The target is adenine phosphoribosyltransferase from Alphaproteobacteria, a purine salvage enzyme, and the binder is a helical miniprotein of 72 residues.

Target sequence: MKEYETLDSLKNLVRAIPDYPKSGIMFRDITTLLSNPEGFKATVSGLCKPYKIGSIDTVVAIEARGFILGGAMADRLACGFVPLRKKGKLPYNTITQEYTLEYGTDAIEIHADAIDTNARVVIVDDLIATGGTAEASVKLIKQFSENIVGASFVIDISMLGGRQKLEKMGYNCNVLIEY

Starting binder: HSSKNLSIDELLEMARQIVELVRKGNFDEAAKLLESAGSSGMQLLVIIMYEFYDIDELSEFYKFLQEEDAQQ

Here is the predicted structure of the unmutated complex.
Amino acid sequence: MKEYETLDSLKNLVRAIPDYPKSGIMFRDITTLLSNPEGFKATVSGLCKPYKIGSIDTVVAIEARGFILGGAMADRLACGFVPLRKKGKLPYNTITQEYTLEYGTDAIEIHADAIDTNARVVIVDDLIATGGTAEASVKLIKQFSENIVGASFVIDISMLGGRQKLEKMGYNCNVLIEY
Amino acid sequence: HSSKNLSIDELLEMARQIVELVRKGNFDEAAKLLESAGSSGMQLLVIIMYEFYDIDELSEFYKFLQEEDAQQ
Repeated sequence: MKEYETLDSLKNLVRAIPDYPKSGIMFRDITTLLSNPEGFKATVSGLCKPYKIGSIDTVVAIEARGFILGGAMADRLACGFVPLRKKGKLPYNTITQEYTLEYGTDAIEIHADAIDTNARVVIVDDLIATGGTAEASVKLIKQFSENIVGASFVIDISMLGGRQKLEKMGYNCNVLIEY
Repeated sequence: HSSKNLSIDELLEMARQIVELVRKGNFDEAAKLLESAGSSGMQLLVIIMYEFYDIDELSEFYKFLQEEDAQQ
């Protein structure tokens, strides 16, 4: 297990921008991690770590930054890749899941034929914040399969509680970096 | 405004309102609404940054906020 070296090395590669956009905030910019060849390889390895090759049928990635990681994970795990997109972005037949903000809604979609019944699914995104999008992703996937094996994220913005929301729903969250 | 301990759902609602003002170019009103969150304002801005990252107008709003800080 390489957890302590990998976690420290990955965290050191994430650009920290102090006082952005306002005094007292430290913004975390993942692009320096992704652009580093060893960093990117270690990131994909870490996102895949809980999952054995041959044990996952589909990686479901949340647009748009999740696609970068989901494509790499699916290749590494030797399985399929399925995108989740904002409502209206996918052509053909889709299933839509809304997640409500008080004065409006966002919605994500998946192709109606995207996931086989009982497929073993992993959800991925670059970060988890409030968990609203991840929760909606779970609801979409459950229309096809109850076998959500886990969810992987590079960054957890832990003050926002998204990881806890998914864990409360019964899903294992794999997170590489906590802030 | 008074300090209060807003829930994540309440902060998400305020974030959406702020983003709508930003999309209309009403940066002063967006900043005032952000300020009205009091001690929750930092958490609110963090929510905006990470949950609404794909809203084009936010980059200009962030510049507006940085200019306000520089004037203090």

The site takes in the target's loops around P21, L101 and T130, with nonpolar residues such as F27 and L160 and charged ones such as K22 and R65. Every structure here, and every gain, loss or tie, is a computational estimate rather than a measurement. Substitutions are always in the binder, and each mutant is made from and compared with the working design, the best one so far.

If we make R16Q/Y53R, do we lose predicted affinity?

Result: No, we gain it, and this mutant becomes the working design. In the first helix, R16 lay against target Y103, whereas Q16 hydrogen-bonds to target T105. In the loop after the third helix, Y53 hydrogen-bonded to the backbone of target E63; R53 instead forms salt bridges with target D125 and D126. That pairing may offset the like charge of nearby target R65, but neither substitution can be credited alone.

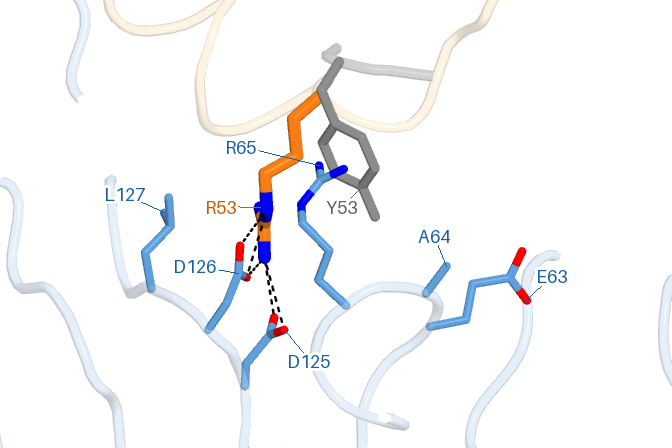
Y53R beside target E63, R65, D125 and D126, with the old side chain gray, the new one orange and target residues blue. In every panel, a dashed line is a polar contact in that particular model; only those that persist from model to model count as bonds in the text.

Does M42I render the binder less effective in the predictions?

Result: No, it is about equally effective, and the working design stands. M42, in the third helix, touched target G24 and I25. The shorter, branched isoleucine keeps only I25, so the glycine contact seems to add little.

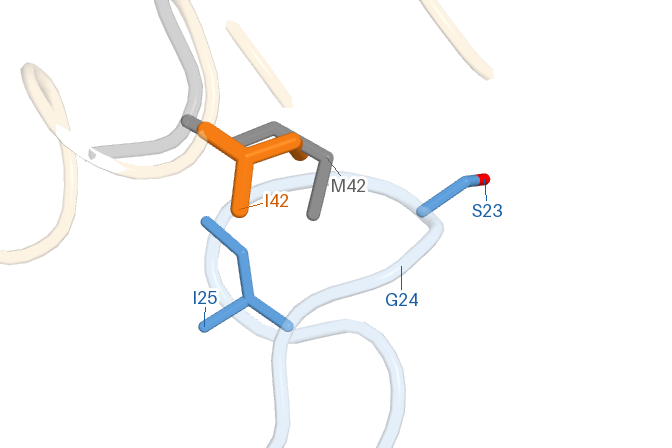
M42I near target G24 and I25.

Is the R53Y/D54W mutant predicted to bind more strongly?

Result: No, it appears to bind more weakly and is dropped. Y53 trades the salt bridges with target D125 and D126 for a hydrogen bond to the target's E63 backbone. Its loop neighbor D54 had a salt bridge with target R65 and a hydrogen bond to the target's A64 backbone; W54 instead rests against target K86, Y99 and D106. Bulk may be poor compensation for these charge pairs, though the two effects cannot be separated.

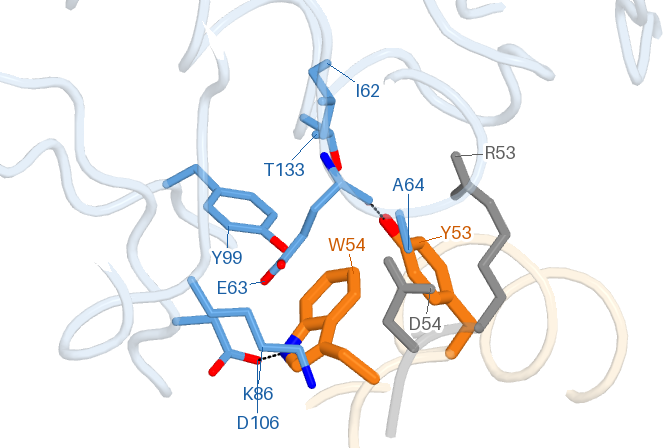
R53Y/D54W among target E63, A64, K86, Y99 and D106.

Is L45V/R53Y likely to harm modelled binding?

Result: Yes, it is likely harmful, so neither substitution is kept. In the third helix, V45 retains leucine's contact with target P21 but exchanges target K22 for I25. Y53 again gives up the aspartate salt bridges, and binder E51 loses its hydrogen bond to target T133. Any of these changes could contribute.

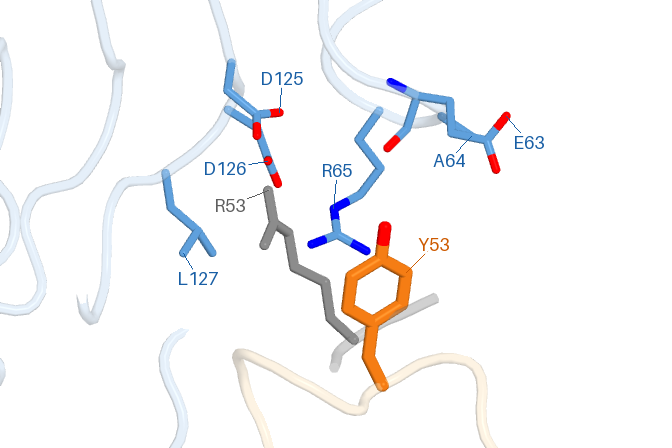
R53Y near target E63, R65, D125 and D126.

Might you tell me whether E51L makes this a weaker predicted binder?

Result: Yes, it is predicted to be weaker and is discarded. E51, in the third helix, hydrogen-bonded to target T130, including its backbone, and to target T133. Leucine still touches T130, but its side chain cannot accept hydrogen bonds, which probably explains the loss. Farther away, binder D69 also loses its salt bridge with target K22.

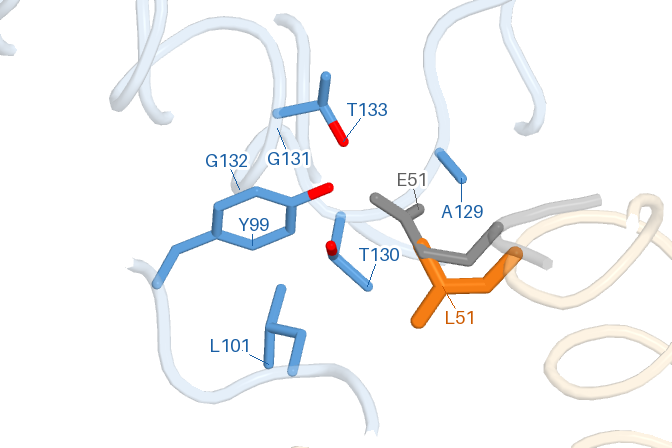
E51L at target A129, T130, G131 and T133.

If we make L44N, does computed affinity fall?

Result: No, it rises by a large margin, and L44N joins the working design. L44, in the third helix, had no consistent target contact, while N44 meets target L160. The whole binder also settles differently: its E35 forms a salt bridge with target K22, its M42 moves from target G24 to K22, and its L45 leaves target P21 and K22. The gain may come from this repositioning, although the contacts do not show why a small polar side chain brings it about.

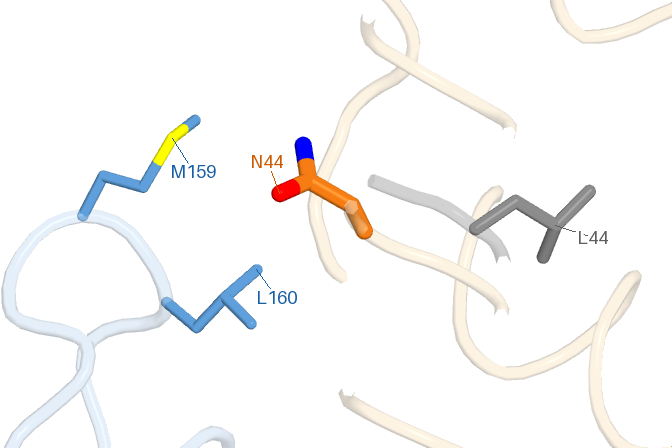
L44N near target M159 and L160, with the old binder overlaid on the new pose.

Does L12A/E51M make the modelled binder less effective?

Result: Yes, less effective, and we keep the working design. In the first helix, L12 touched target T130, whereas A12 touches target L101. E51 was hydrogen-bonded to the backbone of target A129, T130 and G131; methionine keeps only a contact with target L127. This echoes E51L and suggests that the loop needs a hydrogen-bond acceptor, though L12A may share the cost.

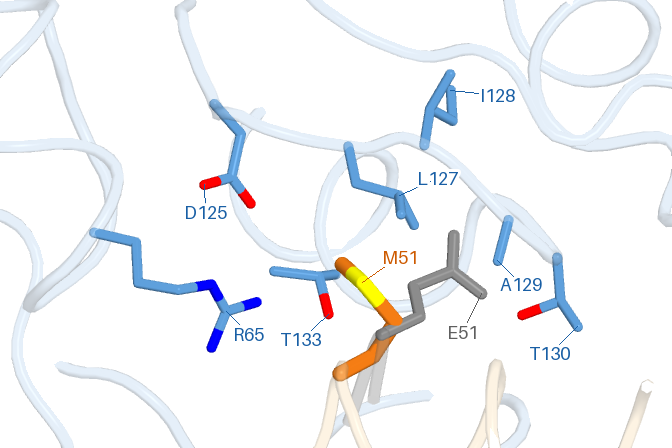
E51M beside target L127, A129, T130 and T133.

Is the L12E mutant predicted to bind more tightly?

Result: No, it appears comparable and is not adopted. Glutamate preserves leucine's contact with target T130 and adds a hydrogen bond to it. The cost of taking a charged group out of water may cancel that benefit, and binder R23 now sits near the like charge of target K86.

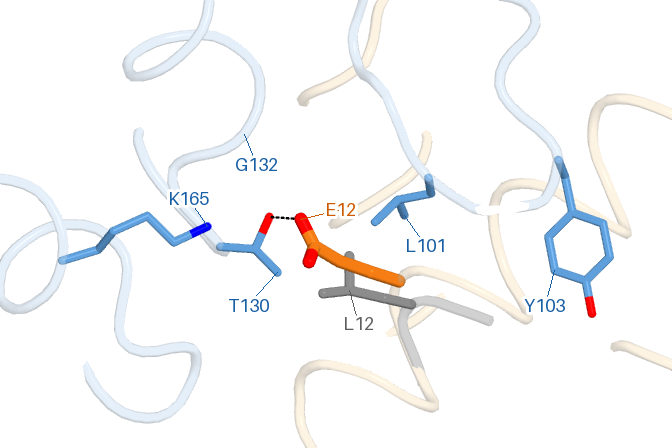
L12E near target L101, Y103 and T130.

Is Q66Y/D69I expected to be harmful to binding?

Result: Yes, it is likely harmful, and the pair is set aside. Both positions lie in the last helix. Y66 keeps glutamine's contact with target Y20 and adds a backbone hydrogen bond with target P21. I69 merely touches target K22, where aspartate made a salt bridge and also hydrogen-bonded to the backbone of target S23. Losing these polar links is a plausible cause, but it is not isolated here.

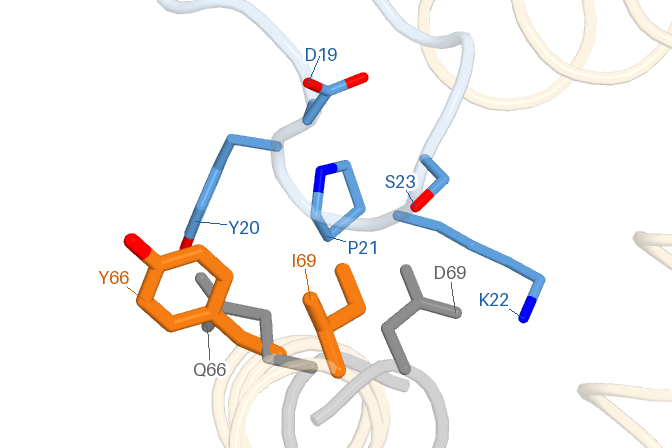
Q66Y/D69I along target Y20, P21, K22 and S23.

I wonder, does F52K/R53F weaken predicted binding?

Result: No, it comes out about equivalent, leaving the working design unchanged. At the end of the third helix, F52 touched target Y103; K52 lies against target Y99 and hydrogen-bonds with it. F53 contacts target D106, giving up arginine's links to target E63 and D125 but also its closeness to the positive target R65. Gains and losses may balance, and arginine is evidently replaceable in this setting.

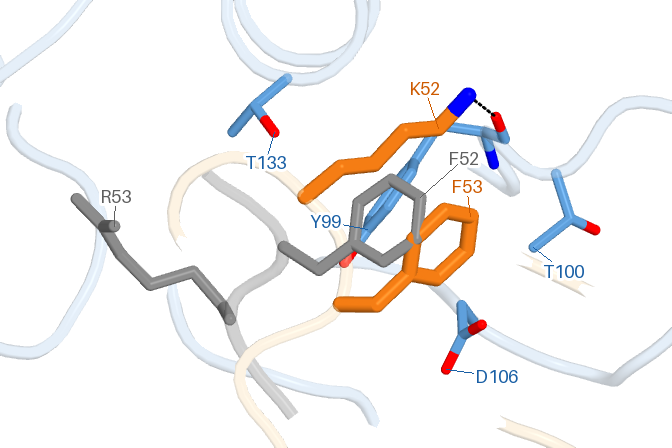
F52K/R53F near target Y99 and D106, with the old binder overlaid on the new pose.

If we make I48R/D69E, do we lose modelled affinity?

Result: Yes, it falls sharply, and the mutant is rejected. In the third helix, R48 touches target T130 as isoleucine did. E69 hydrogen-bonds to target S23 but loses the salt bridge with target K22, despite keeping its charge. Binder I8, L12 and E51 also lose contact with target L160, T130 and L127, respectively. The long, charged arginine may unsettle this patch, though either substitution could be responsible.

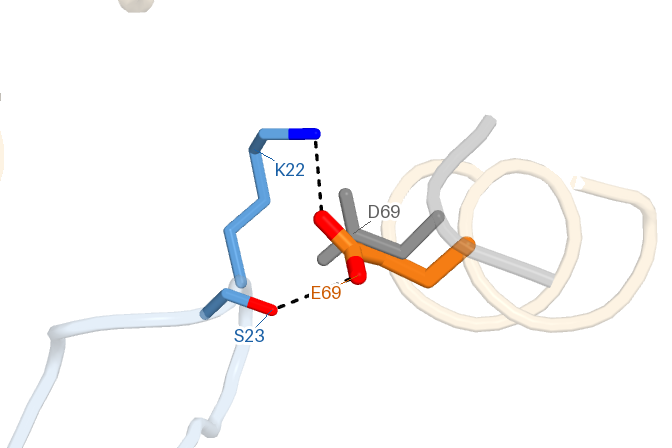
D69E beside target K22 and S23.

Does M42A leave the binder less effective, as computed?

Result: No, it is about as effective, and M42 stays. Methionine reached target K22 and I25, while alanine only grazes I25. Binder F52 meanwhile picks up target Y99, G132 and T133. Together with M42I, this suggests that position 42 needs little bulk.

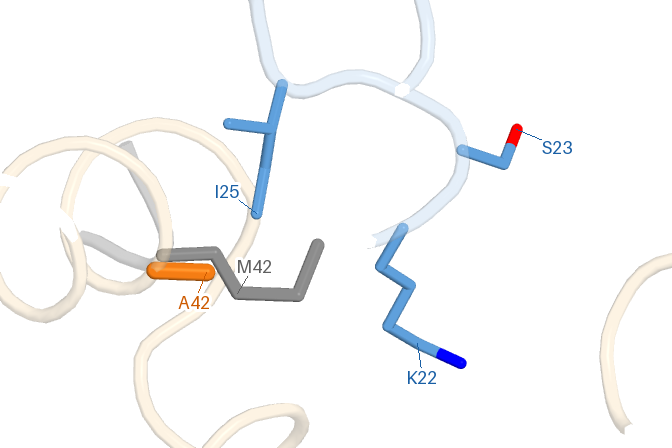
M42A near target K22 and I25.

Is the Q16M/F52L mutant predicted to bind more strongly?

Result: No, it appears comparable and is not carried forward. M16 exchanges glutamine's hydrogen bond to the backbone of target E102 for contacts with target L101 and G104. L52 touches target Y99 in place of Y103, and its backbone hydrogen-bonds to target K86. This part of the site seems to accept several arrangements.

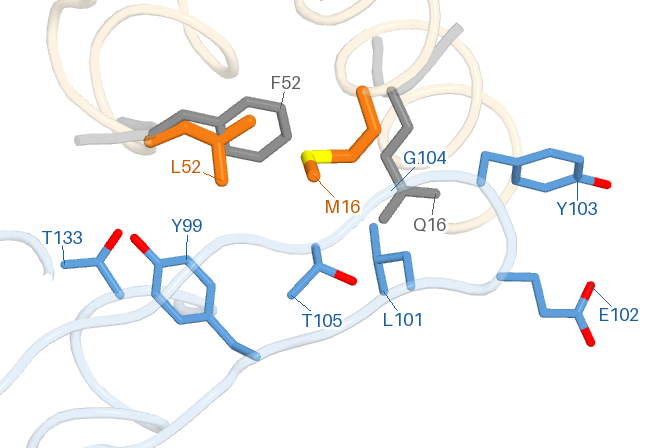
Q16M/F52L among target Y99, L101, E102, Y103 and G104.

Is E35Q likely to hurt predicted binding?

Result: No, it is likely neutral, and E35 remains. In the second helix, Q35 still touches target K22 but cannot form a salt bridge. That bridge therefore seems dispensable and is unlikely to explain the L44N gain by itself.

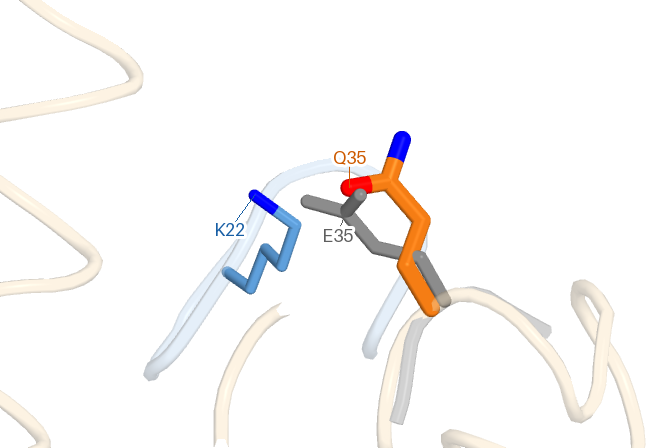
E35Q beside target K22.

Could you tell me whether R53Y/I55M gives a weaker predicted binder?

Result: It is in fact predicted to be stronger, and it becomes the working design. I55, in the last helix, had no consistent target contact, but M55 reaches target F27, a suitable partner for a flexible nonpolar side chain. Y53 leaves target E63, R65 and D125 for D106, and binder V46 and F52 gain contacts with target I25 and Y99, respectively. R53Y featured in earlier losses, but with other partners and before L44N, so neither substitution earns sole credit.

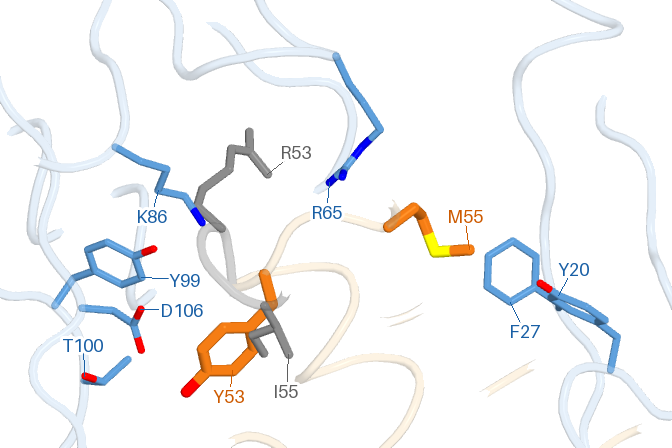
R53Y/I55M near target F27, R65 and D106.

This last mutant is the best overall and is predicted to bind far better than the start, with a confidently modelled interface. It carries R16Q, L44N and I55M, with position 53 back at tyrosine.

Final binder: HSSKNLSIDELLEMAQQIVELVRKGNFDEAAKLLESAGSSGMQNLVIIMYEFYDMDELSEFYKFLQEEDAQQ

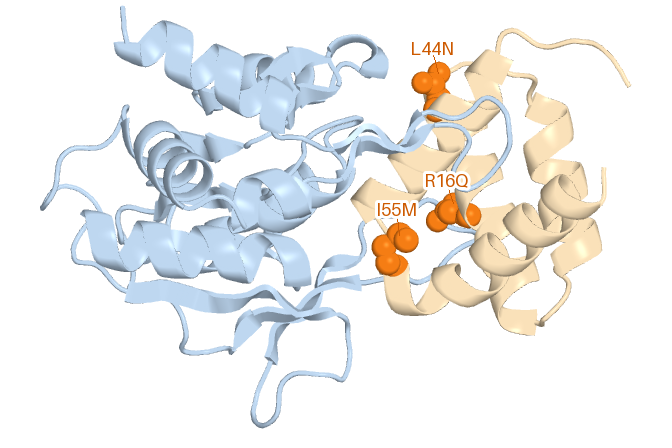
The final complex, with the target pale blue, the binder pale orange and side chains that differ from the start as orange spheres.

What does this target want from a binder? The predictions favor a third helix with glutamate at 51, hydrogen-bonding to the target's A129 to G131 loop, and asparagine rather than leucine at 44, beside target L160. Around these, the best model places nonpolar V46, I47, I48 and M55 against target I25, I157, T130 and F27, respectively, and binder Y50 against target F27 and L127. Of these supporting positions, only 48 and 55 were varied, and neither alone.

The predictions also favor keeping the binder's aspartates at 54 and 69 near the target's basic residues, although that evidence comes from paired substitutions. Binder positions 12, 16, 35, 42 and 52 appear more tolerant, and the choice at 53 seems to depend on its surroundings. They most clearly disfavor a nonpolar side chain at 51, along with the combination I48R/D69E.